Side-chain substitutions in a minibinder against a cystatin domain protein

The target is a cystatin domain-containing protein from Percomorphaceae, a group of fishes.

Target sequence: MLNLSIRTLGSNPRHHGRPMPGSPYDISKNSAAVQQAVLGAAHSFNSQSNDAFLFKPSAVLRAQRQVVRGIRYIVDFQISRTVCPKRNRTSDLDRCHLQPPGRLAQTFRCHLELWLIPWKPGRETLELQCRSHQQGPVLIQNRF

Starting binder, 63 residues: MNFSPEQRALLEFFIRHARTYESEEELRDLVRTLLGYKFKFPSDEELERVVDEFMEEIKRELQ

This is the structural model for those sequences.
């Protein structure tokens, strides 16, 4: 059991003997950690997709970080179809423009949970659930 | 400075992910939080000393 503090300035959360896990807190949607997380999720989505085109992140709606037995990122974001064919296999999705409005445009709303455990490398987990009005959820579990 | 195997694993984690943090202050806060969560230190002074050592090593590896 972790002893988080021996000395406090007037309060001691240890009166009941067990530390509470950290709460999620909002972080910048533009942070490098968030941008790398949603980009990794997009690569996972594309690897599982049978679509003719690549998808890329198009908006981050909310991003949170939580310190609980490691670092957990919790991100709500959108992923949208690009003009790049999937056979292109580019790693730089930023050069892929989004499909213009119309029949080929499609956007999914995704919920990403990425849990990084520093003292157990190789045990990172990614849960990705994406949906649109015309499709059910797509669940993806991958390692980076 | 001698790090335990678990401390070394945490250090390597931060080195791998150091470029994903917006500032040195943010990185330091995460280092402090995870060290304090995972390990017992006899005082806040000792925790902060280990945090300082982590930050020095991270900076060295990124140069």
């Amino acid at each position: 059991m972790l002893n988080l503090s021996i000395r406090t300035l007037g309060s001691n959360p240890r009166h009941h003997g067990r530390p509470m896990p950290g709460s999620p807190y909002d972080i910048s949607k533009n942070s490098a950690a968030v941008q790398q997380a949603v980009l990794g999720a997009a690569h996972s989505f594309n690897s599982q997709s049978n679509d003719a085109f690549l998808f890329k992140p198009s908006a981050v709606l909310r991003a949170q970080r939580q310190v609980v037995r490691g670092i957990r990122y919790i991100v709500d974001f959108q992923i949208s179809r690009t003009v790049c064919p999937k056979r292109n296999r580019t790693s730089d999705l930023d050069r892929c423009h989004l499909q213009p409005p119309g029949r080929l445009a499609q956007t999914f709303r995704c919920h990403l949970e990425l849990w990084l455990i520093p003292w157990k490398p190789g045990r990172e987990t990614l849960e990705l659930q994406c949906r649109s009005h015309q499709q059910g959820p797509v669940l993806i579990q991958n390692r980076f | 400075m001698n790090f335990s195997p678990e401390q070394r694993a945490l250090l390597e984690f931060f080195i791998r992910h150091a470029r994903t943090y917006e500032s040195e202050e943010e990185l330091r806060d995460l280092v402090r939080t995870l060290l304090g969560y995972k390990f017992k230190f006899p005082s806040d002074e000792e925790l902060e000393r280990v945090v300082d050592e982590f930050m020095e090593e991270i900076k060295r590896e990124l140069q």

The target's site includes Ala32, Ala33 and Gln36 in helix, Arg65, Val67, Ile71, Tyr73 and Leu116 in strands, and Tyr25, Ser28, Ser31, Arg69, Gly70, Pro118 and Trp119 in loops. All structures and binding effects here are computed, not measured. Each round makes substitutions in the best binder so far, called the template.

Round 1. Binder Phe13, in helix 1, rests on target Ile71, Leu116 and Pro118, while binder Arg19 grazes target Ala32. How does F13A+R19T bind compared with the template?

Prediction: Far more weakly, with no reliable bound arrangement. Losing the large ring probably leaves a hydrophobic patch uncovered, though the substitutions are not tested separately.

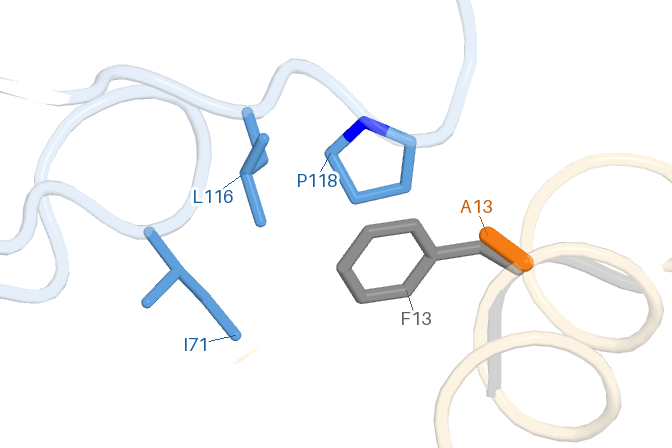
F13A overlaid on the template's pose by target Ile71, Leu116 and Pro118, with the old side chain gray, the new orange and target residues blue. Each close-up shows one of several predicted models, with close polar atoms joined by dashes; the text follows the consensus of the predictions, so the two can differ.

Round 2. Binder Phe13 covers that patch, and binder Glu22, in a loop, touches target Ser31 and hydrogen-bonds to the target's Ala32 backbone. Would F13Y+E22L be preferred over the template?

Prediction: No, the template binds far better. The variant cannot be placed with confidence. A hydroxyl in a nonpolar patch could be costly, as could losing glutamate's hydrogen bond.

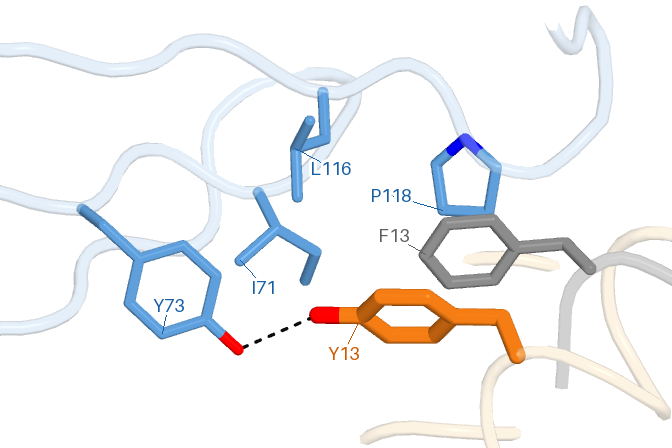
F13Y beside target Ile71, Tyr73, Leu116 and Pro118.

Round 3. Binder Glu22 meets target Ser31 and Ala32, while binder Leu34, in helix 2, lies against target Val67, Gly70, Ile71 and Trp119. Is E22H+L34S a stronger binder?

Prediction: No, it is much weaker, and its placement is uncertain. Serine seems too small and polar to replace leucine here, although histidine may also contribute.

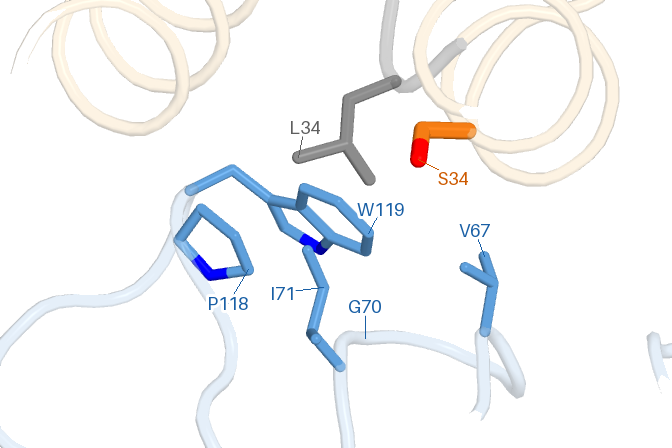
L34S beside target Val67, Gly70, Ile71, Pro118 and Trp119.

Round 4. In helix 2, binder Tyr37 touches target Arg69 and Trp119, and binder Lys38 leans on that same tryptophan. Does Y37D+K38R affect binding?

Prediction: It doesn't appear to, so the template stays. The binder shifts, its Asp37 only brushing target Arg69 and its Arg38 still meeting target Trp119. The tyrosine ring may be dispensable, or the two effects may cancel.

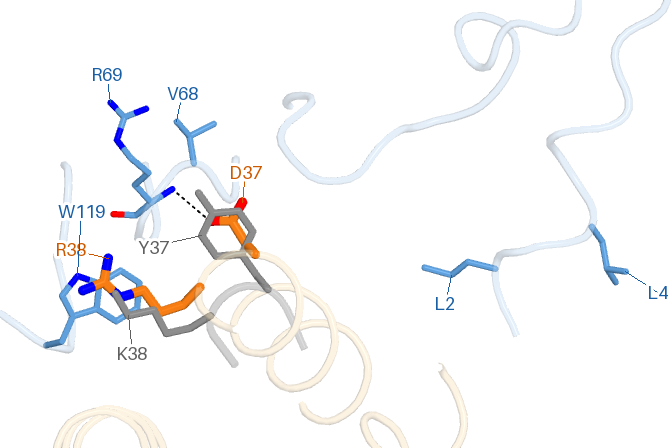
Y37D+K38R near target Val68, Arg69 and Trp119.

Round 5. Binder Leu10, in helix 1, contacts target Pro118 and Trp119, and binder Leu30, in helix 2, contacts target Arg65. Would you keep L10I+L30Y or drop it?

Prediction: Drop it; binding suffers badly. No dependable complex emerges. Tyrosine may crowd the interface, or isoleucine's different branching may spoil the fit at position 10.

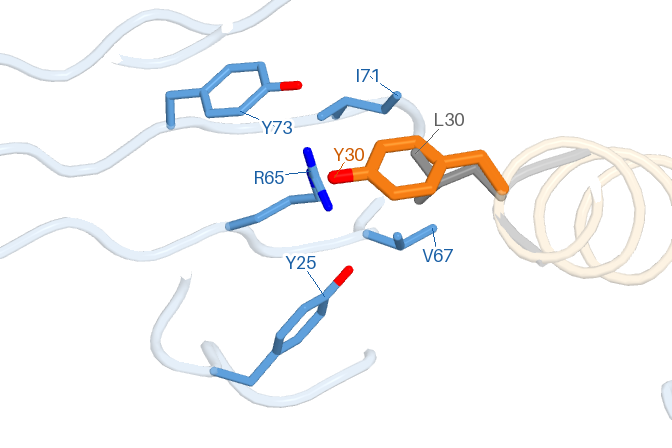
L30Y overlaid on the template's pose near target Arg65, Val67, Ile71 and Tyr73.

Round 6. Binder Phe13 sits on target Ile71, Leu116 and Pro118, whereas the binder's loop residue Lys40 has no lasting target contact. How does F13I+K40W compare with the template?

Prediction: It binds far more weakly, with no trustworthy pose. Hydrophobicity alone may not replace a flat ring at position 13, though the added tryptophan could also be responsible.

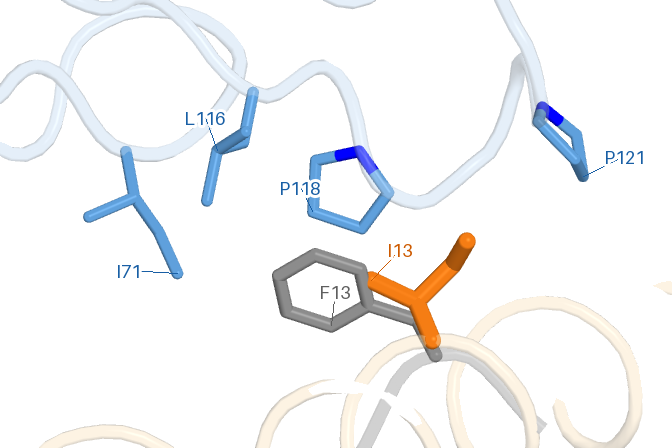
F13I beside target Ile71, Leu116, Pro118 and Pro121.

Round 7. Binder Ala9, in helix 1, touches target Trp119, while binder Gly36, in helix 2, makes no regular contact. Would A9Y+G36F be preferred over the template?

Prediction: No, the template binds better. The variant's position is unresolved, so contacts offer no explanation. One or both new rings may be too bulky.

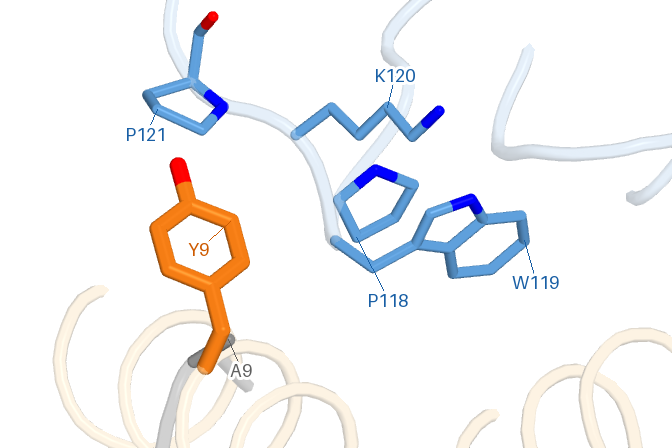
A9Y beside target Pro118, Trp119, Lys120 and Pro121.

Round 8. Binder Tyr21, in the loop between the helices, only skims target Arg65, Ile71 and Tyr73. Binder Tyr37 lies on target Arg69 and Trp119. Is Y21F+Y37D a stronger binder?

Prediction: Yes, stronger, and it becomes the template. In a shifted pose, binder Phe21 settles against target Arg65 and Ile71, binder Asp37 grazes target Pro21, and binder Leu34 leaves target Trp119. Shedding the hydroxyl plausibly lets ring 21 sit closer, but this pair alone cannot assign credit.

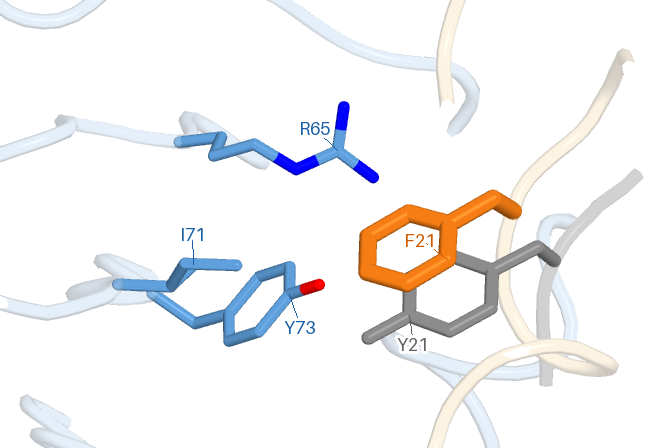
Y21F beside target Arg65, Ile71 and Tyr73.

Round 9. Binder Leu10 meets target Pro118 and Trp119, and binder Thr33, in helix 2, meets target Val67. Does L10F+T33V affect binding?

Prediction: It seems to: binding weakens. Both positions keep their partners, but the binder moves. Its Phe13 gains target Ile117, its His17 gains target Leu116, its Leu30 trades target Arg65 for Val67, and its Lys38 loses target Trp119. The larger ring may force a less favorable seating.

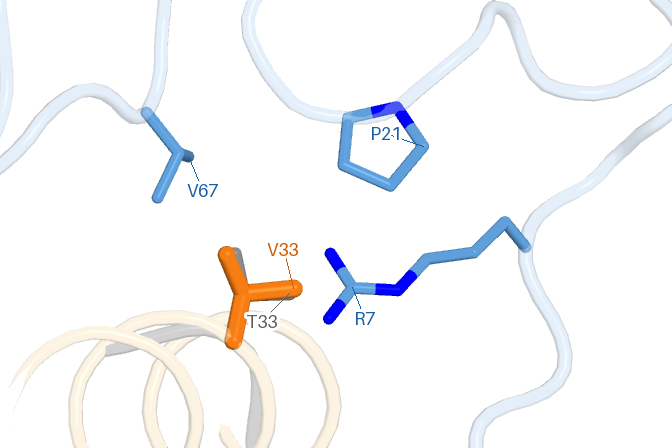
T33V near target Arg7, Pro21 and Val67, with the old binder overlaid on the new pose.

Round 10. Binder Ala9 now makes only glancing contact with target Pro118. Would you keep A9I or drop it?

Prediction: Keep it; binding improves, and the template now carries it. Binder Ile9 reaches target Trp119. This lone substitution earns the credit, probably because its larger aliphatic side chain covers tryptophan surface that a methyl group cannot.

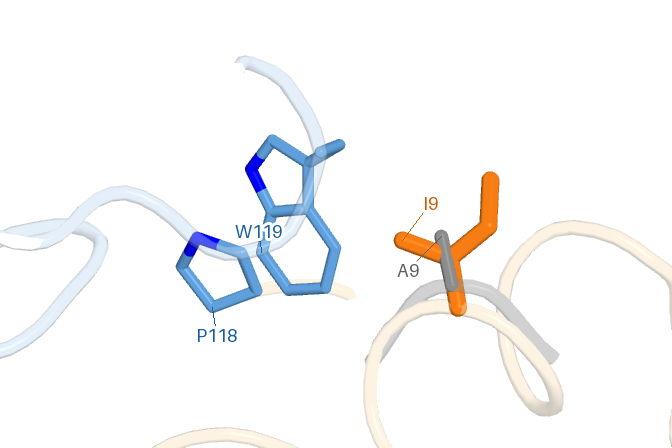
A9I beside target Pro118 and Trp119.

Round 11. Binder Thr20, in helix 1, touches target Ala33, and their backbones share a hydrogen bond. Binder Glu22 engages target Ser31 and Ala32. How does T20V+E22R compare with the template?

Prediction: It binds much more weakly and has no convincing placement. Valine retains threonine's shape without its hydroxyl, while arginine reverses the charge. Either could unsettle this polar edge of the interface.

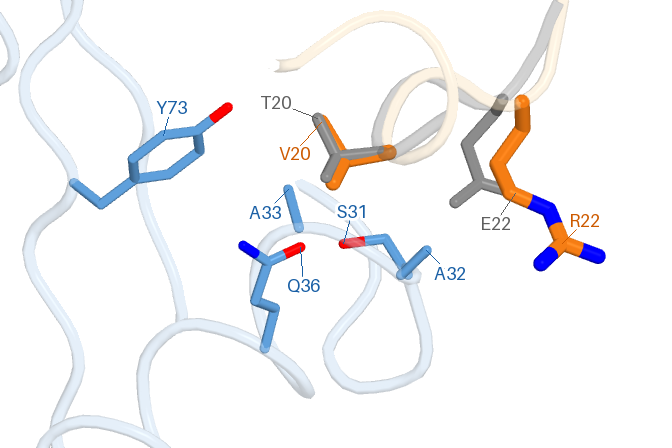
T20V+E22R overlaid on the template's pose near target Ser31, Ala32, Ala33 and Gln36.

Round 12. Binder Leu34 nestles against target Val67, Gly70 and Ile71, and binder Asp37 just reaches that valine. Would L34Q+D37V be preferred over the template?

Prediction: No, the template binds far better. Binder Gln34 hydrogen-bonds to the target backbone at Val68 and Gly70 but packs only against the glycine. Binder Val37 meets target Arg69, whose positive charge now lies close to that of binder Lys38. The new bonds apparently fail to offset lost hydrophobic packing and added repulsion.

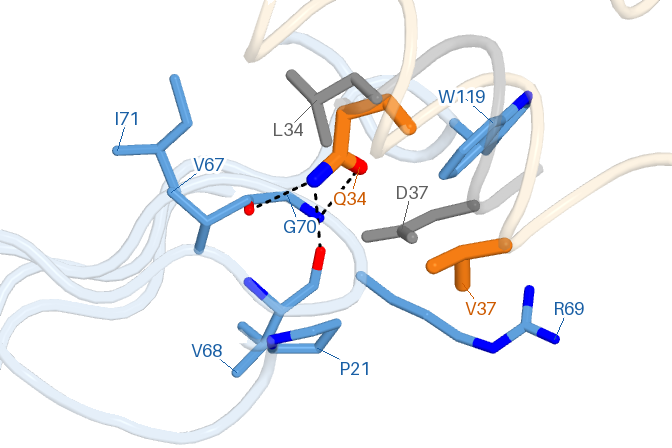
L34Q+D37V beside target Val67, Val68, Arg69, Gly70 and Ile71.

Round 13. Binder His17, in helix 1, lightly touches target Leu116, and binder Thr33 rests on target Val67. Is H17S+T33L a stronger binder?

Prediction: No, it is weaker. Binder Ser17 has no stable partner, while binder Leu33 adds target Pro19 and Pro21. Binder Asp37 hydrogen-bonds to the target's Arg69 backbone, but binder Phe21 loses target Ile71. The lost contacts may matter more than the added ones.

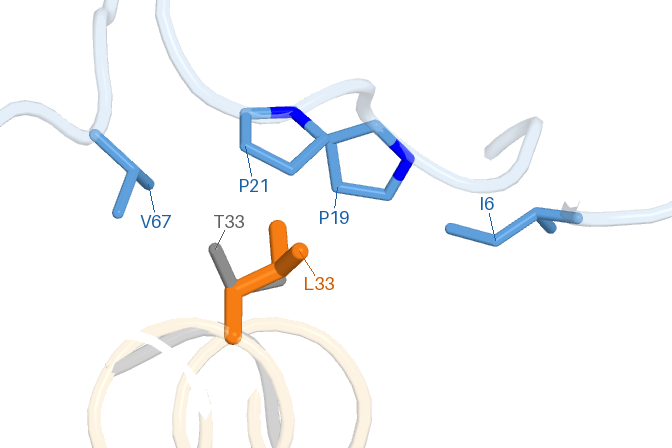
T33L near target Pro19, Pro21 and Val67, with the old binder overlaid on the new pose.

Round 14. Binder Phe21 presses against target Arg65 and Ile71. Does F21Y affect binding?

Prediction: It seems to: binding weakens. The pose changes, leaving binder Tyr21 in faint contact with target Ile71 and Tyr73. This reversal isolates the hydroxyl, which likely hinders close packing, and supports a role for phenylalanine in round 8.

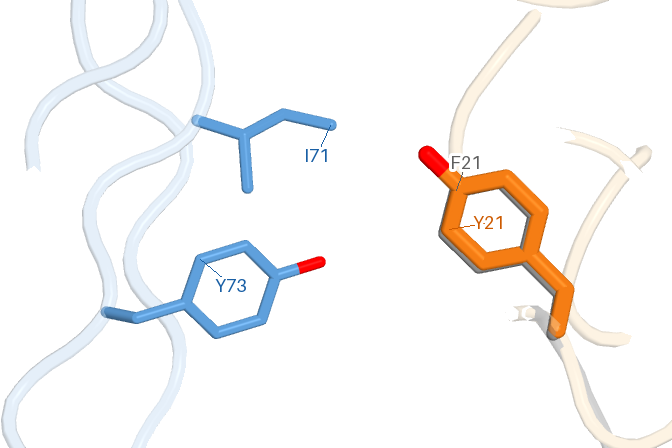
F21Y near target Ile71 and Tyr73, with the old binder overlaid on the new pose.

Round 15. Binder Glu6, in helix 1, brushes target Trp119, and binder Thr20 holds target Ala33 through packing and a backbone hydrogen bond. Would you keep E6F+T20K or drop it?

Prediction: Drop it; binding suffers greatly. Binder Phe6 still only brushes the tryptophan. The binder shifts, its Lys20 leaving target Ala33 for a backbone hydrogen bond to target Arg65, and its Leu30 moving from that arginine to target Val67. Losing the hold on the target helix is a plausible cause.

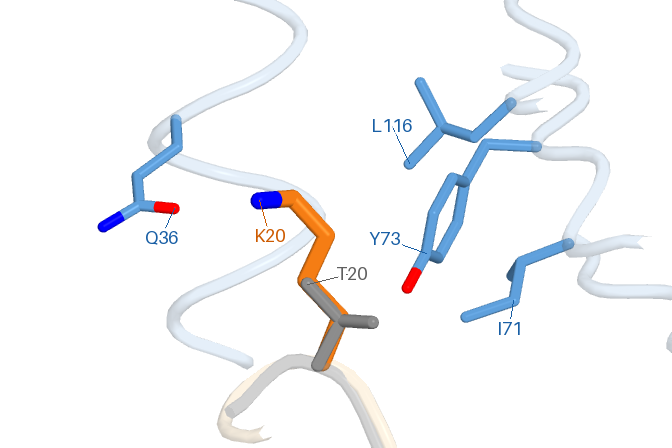
T20K near target Gln36, Ile71, Tyr73 and Leu116, with the old binder overlaid on the new pose.

Round 16. Binder Phe13 covers target Ile71, Leu116 and Pro118, and binder Lys38 lies along target Trp119. How does F13Y+K38I compare with the template?

Prediction: It binds far more weakly, without a credible pose. Tyrosine at 13 has now fared poorly with different companions, suggesting that the patch disfavors a hydroxyl, although neither round isolates it.

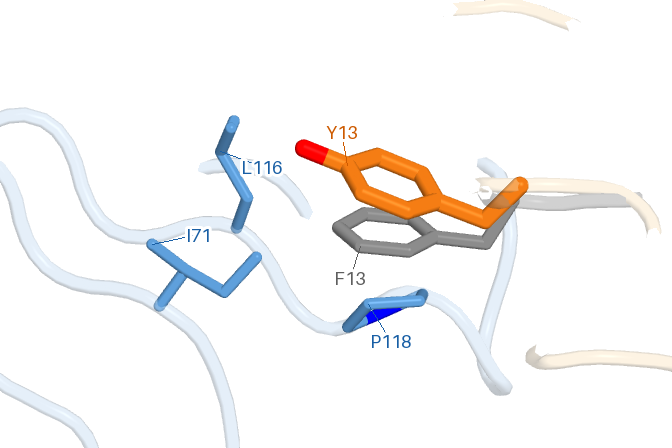
F13Y beside target Ile71, Leu116 and Pro118.

Round 17. Binder Glu26, in helix 2, forms a salt bridge with target Arg65. Would E26Q be preferred over the template?

Prediction: No, the template binds better. Binder Gln26 still hydrogen-bonds to the arginine. Since glutamine is similar in size but neutral, the missing charge attraction is the likely cost.

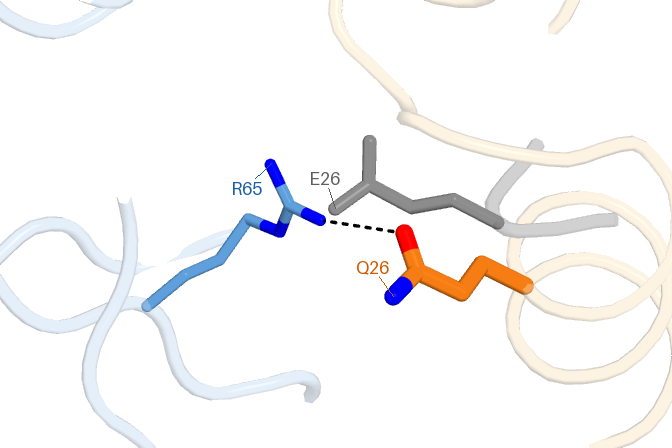
E26Q beside target Arg65.

Round 18. Binder Thr20 sits against target Ala33, their backbones hydrogen-bonded, and binder Thr33 touches target Val67. Is T20L+T33G a stronger binder?

Prediction: No, it binds about as well, and the template stays. Binder Leu20 lacks the hydrogen bond but contacts target Ala33 and Gln36, while binder Gly33 scarcely reaches target Val67. As the binder shifts, its Glu26 gains packing on target Arg65 and its Phe21 loses it. Binder Leu30 adds target Ile71, and binder Asp37 hydrogen-bonds to the target's Arg69 backbone. Gains and losses may balance.

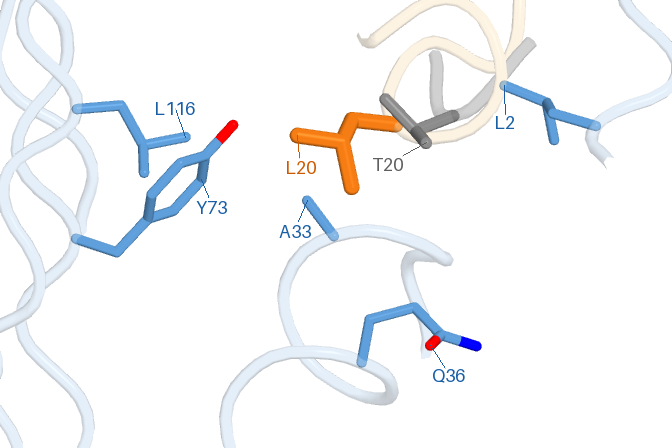
T20L near target Ala33, Gln36 and Tyr73, with the old binder overlaid on the new pose.

Round 19. Binder Leu30 leans on target Arg65, and binder Lys38 on target Trp119. Would you keep L30I+K38R or drop it?

Prediction: Keep it; binding improves, and both substitutions join the template. Binder Ile30 spans target Arg65, Val67 and Ile71, binder Arg38 retains the tryptophan, and binder Leu34 gains target Arg69. Isoleucine's branching probably suits this strand surface, since K38R also appears in the neutral pair of round 4, but neither is tested alone.

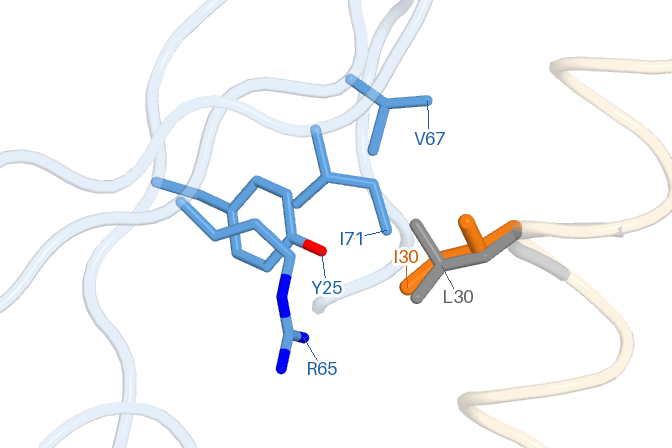
L30I near target Tyr25, Arg65, Val67 and Ile71, with the old binder overlaid on the new pose.

The best design overall is A9I+Y21F+L30I+Y37D+K38R. It is predicted to bind far better than the start, with a confidently modelled interface.

Final sequence: MNFSPEQRILLEFFIRHARTFESEEELRDIVRTLLGDRFKFPSDEELERVVDEFMEEIKRELQ

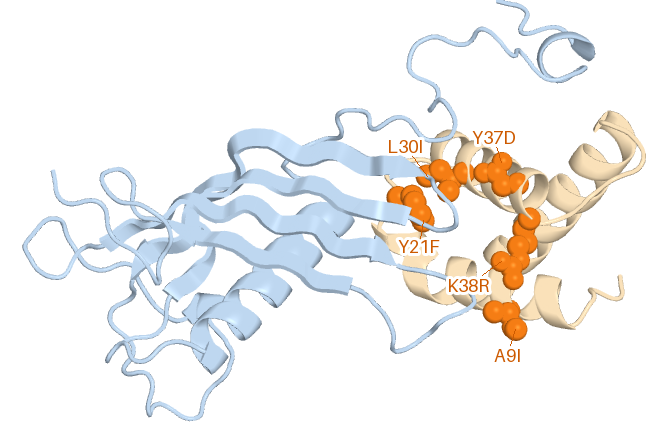
The whole final complex, with the target pale blue, the binder pale orange and side chains that differ from the start as orange spheres.

Against this target, the predictions favor closely fitted hydrophobic side chains. In binder helix 1, that means Phe13 over target Ile71, Leu116 and Pro118, with binder Ile9 and Leu10 against target Trp119, which binder Glu6 and Arg38 also flank. Binder Phe21, Ile30, Thr33 and Leu34 cover the target stretch from Arg65 to Ile71. The predictions also favor a negative charge at binder position 26, opposite target Arg65, and keeping binder Thr20 and Glu22 beside target Ala33 and Ser31. Single substitutions give the clearest support to binder Ile9, Phe21 and Glu26, while position 37 appears not to need a ring.

The predictions argue against a ring hydroxyl at binder position 21 and against neutralizing 26. With less certainty, because the substitutions come in pairs, they also disfavor replacing binder Phe13 or Glu22, putting aromatic bulk at 9, 10 or 30, placing lysine or valine at 20, and making 34 polar.